# Minibinder variants against a ribbon-helix-helix domain-containing protein

Target, a ribbon-helix-helix domain-containing protein: MCEIYSGAEVELFALKSKSVRIDGVVTSVRLEAVFWKVIEDIASESDISVAEFLTRIYNEVIEKRGEVGNFTSLLRVACTTYLNGGQRISLS

Starting minibinder: MSSRERRARLRAEIFLVLLRNFREELEEVKEEVEEELRRGRSREELREYFELYGDVLYAMYPEGVRRGKEEEVEELFKDYYRVKYEIFG

Predicted structure:
């Protein structure tokens, strides 16, 4: 069950940077490896590429709020929410 | 490995990363929100943005209980609400 975790845990917490084209602009996105795995799962379930998923998130936030100060933090929020059932617990 | 087992593993791994990193991210977001308030952006929109980080803690709490670390998550809630009050009253 857990015999492979020591090496895998170090790898999963390592920051990985990926260059992703968002609306024609190459953007560097840096996230812990575990979040990249979740992003791949979400994109796969939606039958789109990771780049298209990231573009959709970016555009929705920018359109609603203008400039986004910390895109990677919002990605971490989205991943965490997805894994825990995809629902905000507190709306009010 | 089943889809259920994969998700549980990822939840546990993300919990550990978030537990380590949340306070630092909270301070970064605080600075961002305070700057945007000074620039005249909507207070209500910035409150809604900030509250996404509260959603993270609510999502973390069940995993905290499963791992016997609910007290650590509760301390993060205290930090979150303290910062929220400092920004928004």
């Amino acid at each position: 069950m857990c015999e492979i975790y020591s090496g895998a845990e170090v790898e999963l917490f390592a920051l990985k940077s990926k260059s992703v084209r968002i609306d024609g602009v190459v953007t560097s996105v840096r996230l812990e490896a575990v979040f990249w795995k979740v992003i791949e799962d979400i994109a796969s379930e939606s039958d789109i590429s990771v780049a298209e998923f990231l573009t959709r998130i970016y555009n929705e936030v920018i359109e609603k709020r203008g400039e986004v100060g910390n895109f990677t933090s919002l990605l971490r929020v989205a991943c965490t929410t997805y894994l825990n059932g995809g629902q905000r617990i507190s709306l009010s | 490995m089943s889809s259920r087992e994969r998700r549980a593993r990822l939840r546990a791994e993300i919990f550990l990363v978030l537990l380590r990193n949340f306070r630092e991210e909270l301070e970064e977001v605080k600075e961002e929100v305070e700057e945007e308030l000074r620039r005249g952006r909507s207070r209500e929109e910035l409150r809604e943005y900030f509250e996404l980080y509260g959603d993270v803690l609510y999502a973390m709490y069940p995993e905290g209980v499963r791992r016997g670390k609910e007290e650590e998550v509760e301390e993060l809630f205290k930090d979150y609400y303290r910062v929220k009050y400092e920004i928004f009253g």

All structures and binding effects described here came from computation rather than measurement.

## L10S

L10S was predicted to weaken binding. Leu10, on the binder's first helix, had rested against the target's Lys37, Val38 and Leu83, whereas serine reached only Leu83. A small polar side chain probably left this largely nonpolar patch poorly covered. The starting sequence remained the working design.

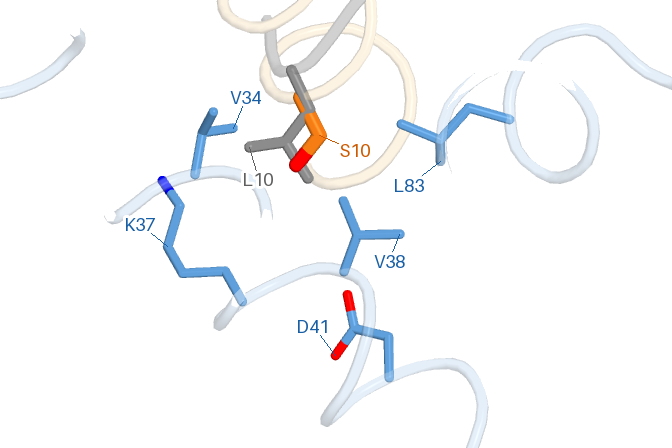
L10S beside the target's Val34, Lys37, Val38, Asp41 and Leu83, with the old side chain gray, the new one orange and target residues blue. In every panel, a dashed line is a polar contact in that particular model; the discussion ignores those that don't recur across predictions.

## L16A + D55E

After L16A + D55E, the predicted affinity was about the same. On the first helix, Leu16 had only grazed the target's Phe13, and alanine made no lasting contact. On the second, Glu55 brushed the target's Val77, which Asp55 had not. Such marginal contacts seemed to matter little, and neither change was kept.

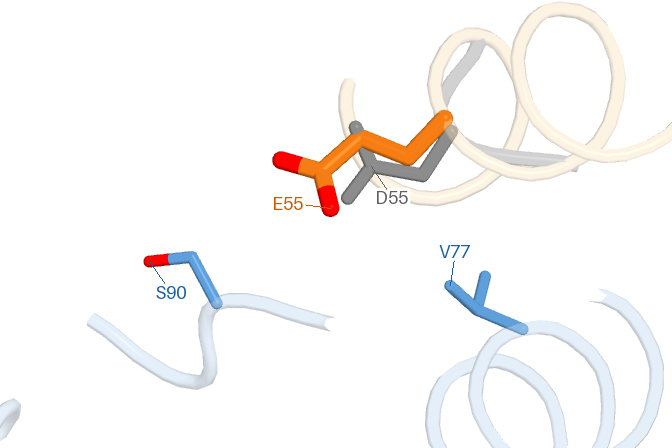
D55E with the target's Val77 and Ser90, the old binder superimposed on the new pose.

## E48S

Carrying E48S, the binder formed a modelled interaction that roughly matched the working design's. Glutamate and serine at this second-helix position both only skimmed the target's Arg65, suggesting that the negative charge had contributed little. Glu48 stayed.

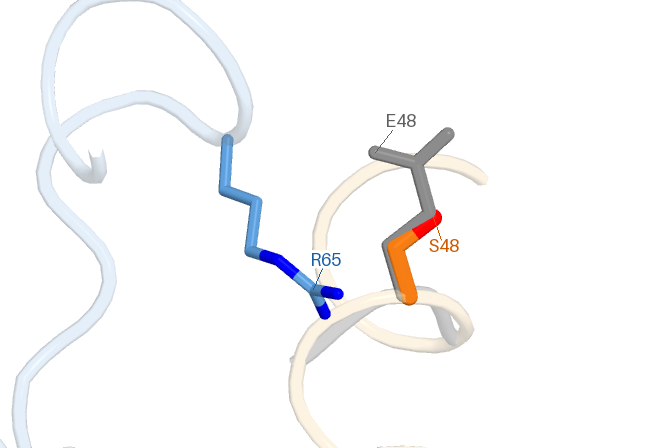
E48S near the target's Arg65, the old binder superimposed on the new pose.

## A59E

A59E had essentially no effect on predicted binding. Ala59, on the second helix, had touched the target's Asn84. Glutamate reached the target's Thr80 and Thr81 and hydrogen-bonded to Thr81 and Asn84, while the binder's Leu18 lost contact with Thr80. The new bonds may only have repaid that loss and the cost of stripping water from a carboxylate. The change was dropped.

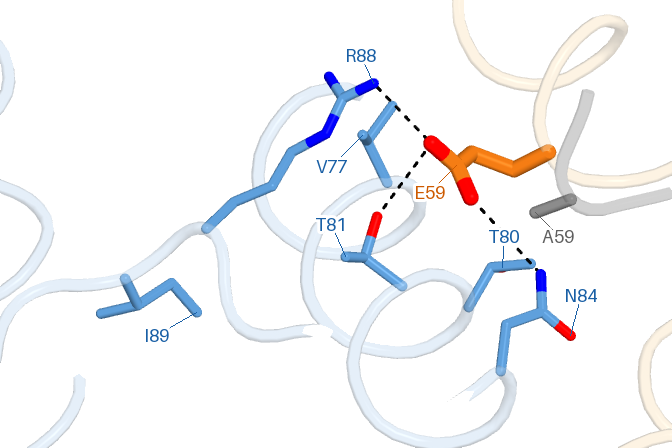
A59E among the target's Val77, Thr80, Thr81, Asn84, Arg88 and Ile89.

## L16I + R66K

After L16I + R66K, the computed affinity was higher. Where leucine had grazed the target's Phe13, Ile16 settled against both Leu12 and Phe13. Position 66, on the second helix, made no persistent contact as either arginine or lysine. Elsewhere, the binder's Leu10, Glu25 and Arg41 gained contacts with the target's Val34, Ser73 and Arg65, respectively.

Better nonpolar packing at position 16 was the likelier explanation, though the changes were not tested separately. This variant became the working design.

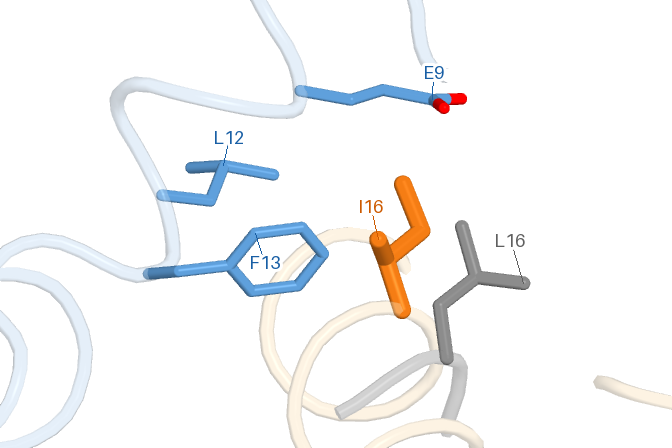
L16I beside the target's Glu9, Leu12 and Phe13.

## R20K

With R20K, the predicted interaction was about as strong as the working design's. Arg20, on the first helix, had lain against the target's Phe13, and lysine did the same while also reaching Tyr5. Both have a long aliphatic stem that can rest on an aromatic ring, which may have made them interchangeable. Arg20 was retained.

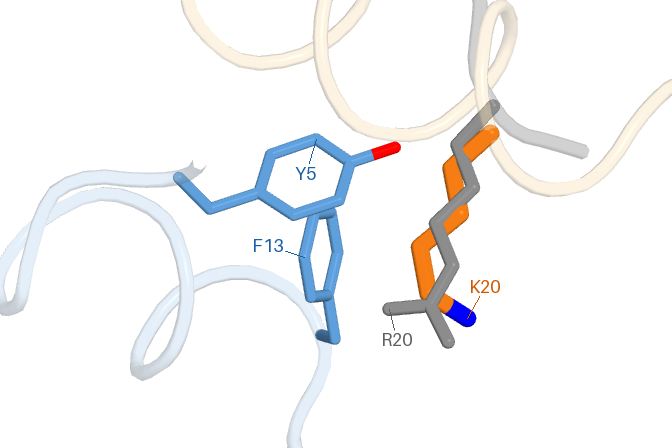
R20K with the target's Tyr5 and Phe13.

## R7K + E25N

R7K + E25N greatly weakened predicted binding. Both positions lay on the first helix. Arg7 had hydrogen-bonded to the backbone of the target's Tyr82 and Leu83; lysine still touched those residues but traded the bonds for a salt bridge with the target's Glu45. Glu25 had hydrogen-bonded to the target's Ser73 and paired with Arg76, and the shorter, neutral asparagine kept neither bond.

Several nonpolar contacts along the helix also shifted. Either lost polar anchor could have caused the decline, and both changes were discarded.

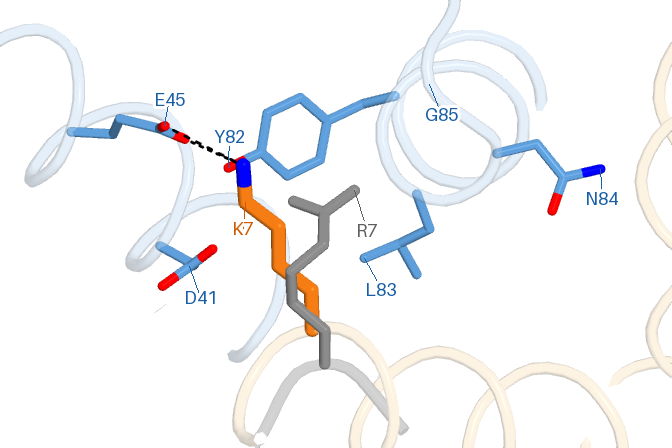
R7K near the target's Asp41, Glu45, Tyr82, Leu83, Asn84 and Gly85.

## E13Q + V56A

After E13Q + V56A, the expected affinity was lower. Gln13, on the first helix, preserved glutamate's packing with the target's Leu12 and Val34 but lost its salt bridge to Lys37. Ala56, on the second, still met the target's Val77 and also touched Thr80. The binder's Leu10 and Ile16 each lost some nonpolar contact. The missing charge, the smaller side chain or both may have been responsible, and neither was adopted.

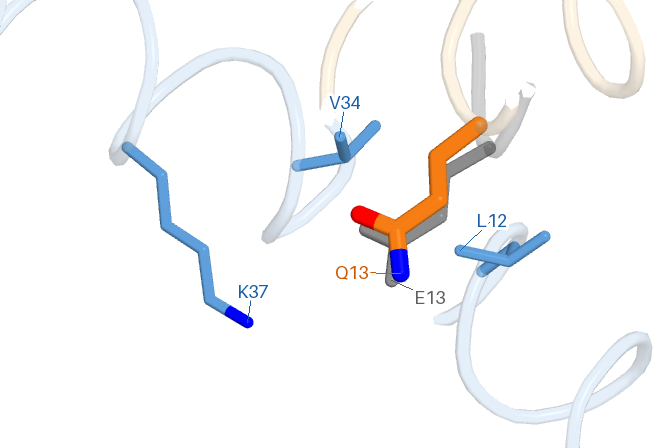
E13Q with the target's Leu12, Val34 and Lys37.

## Y49R

Carrying Y49R, the binder formed a far weaker predicted interaction than the working design did. Tyr49, on the second helix, had nestled against the target's Arg65 and Leu74, while arginine touched only Asn70. A broad ring probably suited the leucine and the arginine's stem better than a flexible side chain sharing Arg65's positive charge. Tyr49 stayed.

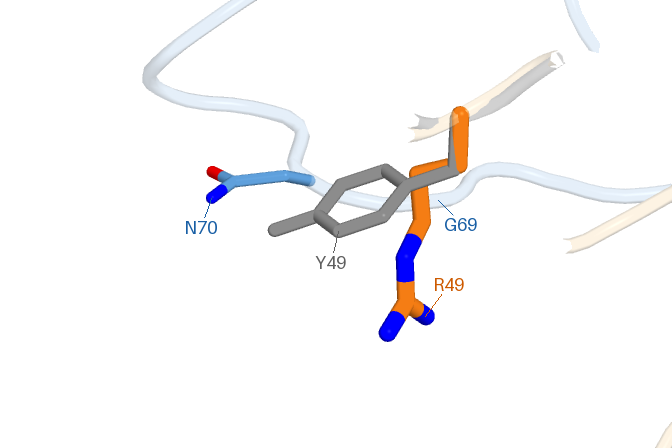
Y49R by the target's Gly69 and Asn70, the old binder superimposed on the new pose.

## V56I

V56I weakened modelled binding. Isoleucine met the target's Val77 just as valine had, so the local contacts did not explain the result. On the other helix, however, the binder's Arg7 lost packing with the target's Leu83, and Leu10 with Val34. The extra bulk may have nudged the whole binder out of position. Valine was kept.

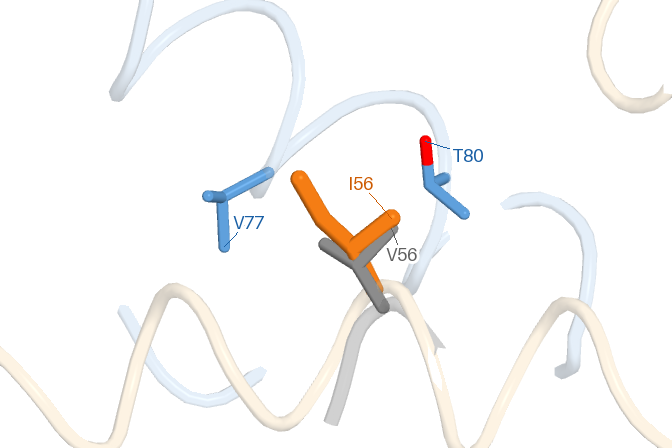
V56I beside the target's Val77 and Thr80.

## N21D + Y53P

After N21D + Y53P, the predicted affinity was much lower, and the binder could not be placed reliably on the target. Asn21, on the first helix, had hydrogen-bonded to the target's Glu32, while Tyr53, on the second, had hydrogen-bonded to Ser73 and leaned on Val77. Aspartate could repel Glu32, and proline would remove the ring and hydroxyl while probably distorting the helix. These remained chemical guesses, and the variant was set aside.

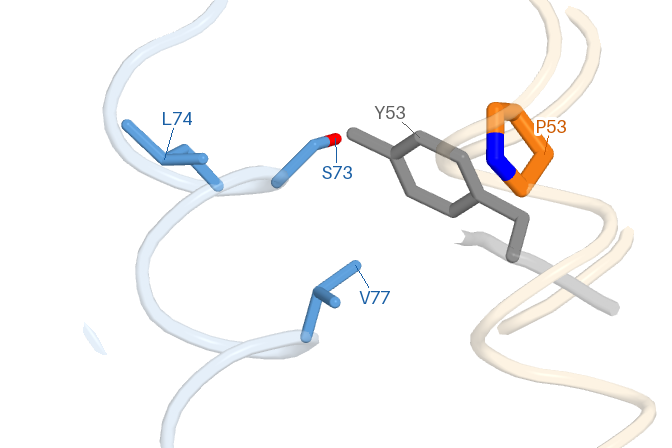
Y53P with the target's Ser73, Leu74 and Val77.

## P62K

With P62K, the computed interaction was stronger than the working design's. Pro62, on the second helix, had made no stable contact, whereas lysine hydrogen-bonded to the backbone of the target's Asn84. A long side chain ending in an amine is well suited to reaching a backbone carbonyl, and removing proline may also have steadied the helix. This variant became the working design.

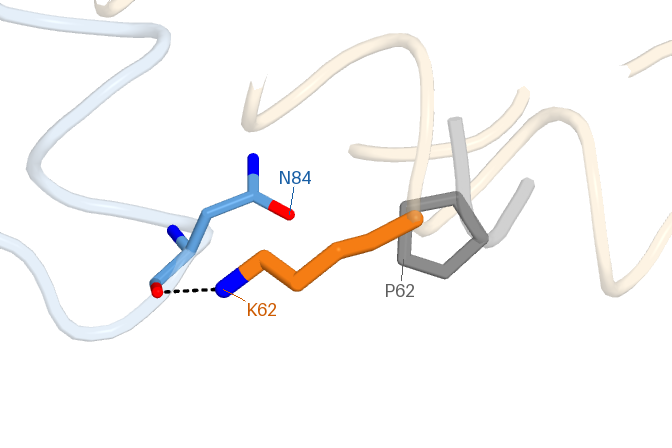
P62K next to the target's Asn84.

## N21Q + E25R

N21Q + E25R was predicted to weaken binding. Gln21 preserved the hydrogen bond to the target's Glu32. Arg25 lost glutamate's bond to the target's Ser73 and brought a positive charge close to Arg76, while the binder's Glu13, Ile16 and Val17 each lost some packing. Repulsion was a plausible cause, although the longer Gln21 could have contributed. Neither change was carried forward.

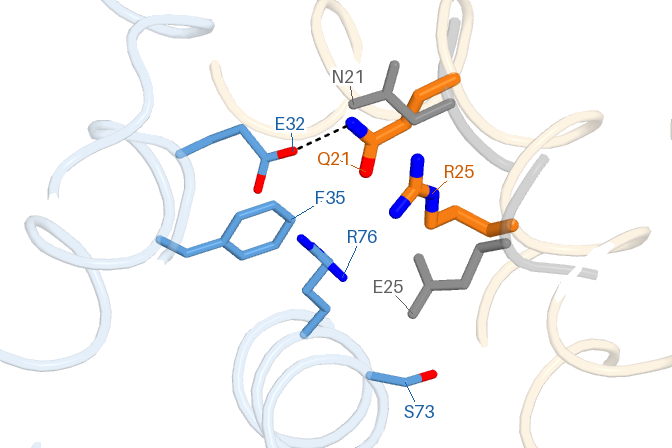
E25R and N21Q with the target's Glu32, Phe35, Ser73 and Arg76.

## E25D + L52E

After E25D + L52E, the modelled affinity was far lower. Asp25 kept the hydrogen bond to the target's Ser73 and formed a salt bridge with Arg76. On the second helix, Leu52 had lightly touched the target's Arg65, Leu74 and Val77; glutamate instead paired with Lys64 and met Arg88. The neighboring binder residue Tyr53 lost its hold on Ser73 and Val77.

New salt bridges evidently did not compensate. A charge introduced beside this nonpolar patch was the stronger suspect, but it was not tested alone. Both changes were dropped.

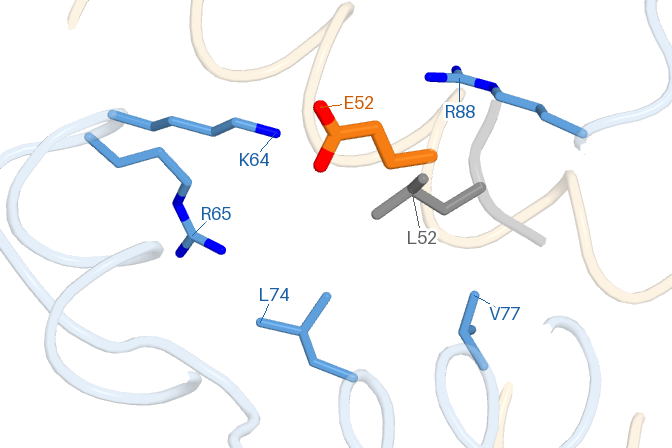
L52E among the target's Lys64, Arg65, Leu74, Val77 and Arg88.

## R41Y + D55Q

Carrying R41Y + D55Q, the binder was expected to bind about as well as the working design. Arg41, in the loop between the binder's helices, had hydrogen-bonded to the backbone of the target's Arg65. Tyrosine instead lay against Arg65 and Glu67 and hydrogen-bonded to the latter. Gln55 lost aspartate's faint contact with the target's Thr81. The exchange appeared even, and the working design stood.

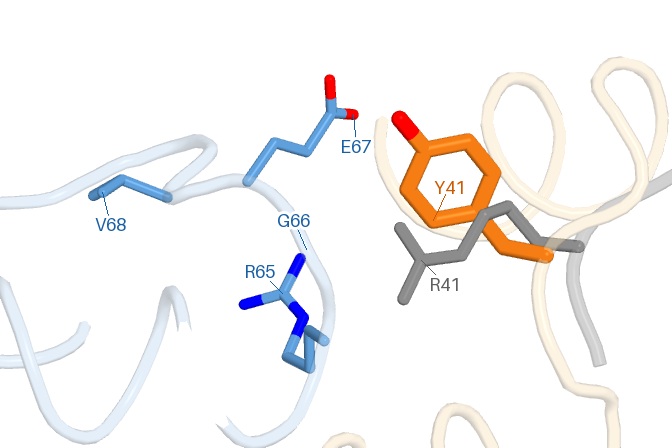
R41Y beside the target's Arg65, Gly66, Glu67 and Val68.

## I14V + I16E

I14V + I16E weakened predicted binding. Val14, on the first helix, kept isoleucine's contacts with the target's Val34 and Phe35 and also touched Leu83. Glu16 still met the target's Phe13 but lost Leu12, and the binder's Arg41 lost its bond to the target's Arg65 backbone. A carboxylate probably suited the Leu12 and Phe13 patch poorly, though the smaller Val14 may have shared the blame. Neither change was kept.

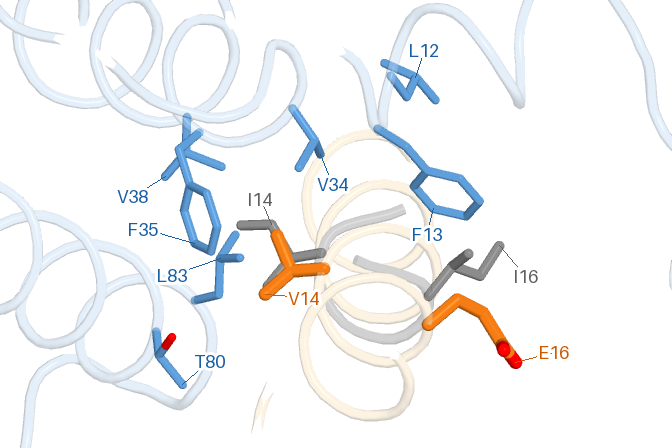
I14V and I16E with the target's Leu12, Phe13, Val34, Phe35, Val38, Thr80 and Leu83.

## The final design and what the target favored

The best design carried L16I + P62K + R66K. Its interface was modelled with confidence, and it was predicted to bind far better than the starting sequence.

Final design: MSSRERRARLRAEIFIVLLRNFREELEEVKEEVEEELRRGRSREELREYFELYGDVLYAMYKEGVKRGKEEEVEELFKDYYRVKYEIFG

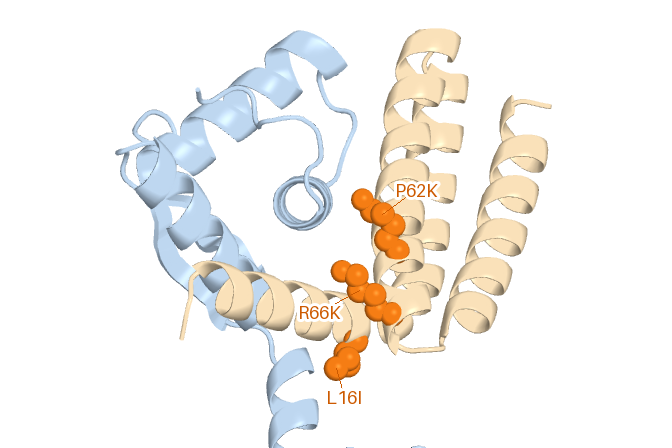
The final complex, with the target pale blue, the binder pale orange and side chains that differ from the start as orange spheres.

The predictions favored a nonpolar face on the binder's first helix: Leu10 against the target's Lys37, Val38 and Leu83, Ile14 against Val34 and Phe35, and Ile16 against Leu12 and Phe13. On the second helix, they favored Tyr49 against the target's Arg65 and Leu74, and Val56, with no added bulk, against Val77. Lys62 was preferred to proline beside the target's Asn84.

Evidence from paired changes, and therefore less certain, supported keeping Leu52, Tyr53 and the binder's polar anchors. These were Arg7 near the target's Leu83, acidic Glu13 opposite Lys37, neutral Asn21 opposite Glu32, and acidic Glu25 by Ser73 and Arg76. Binder positions 20, 41, 48, 55 and 59 tolerated the substitutions tried.

The predictions argued against a small polar residue at binder position 10 and arginine at 49. More tentatively, they disfavored acids at 16, 21 and 52, a positive charge at 25 and proline at 53. Extra hydrogen bonds or salt bridges did not reliably help when existing packing was lost along the way.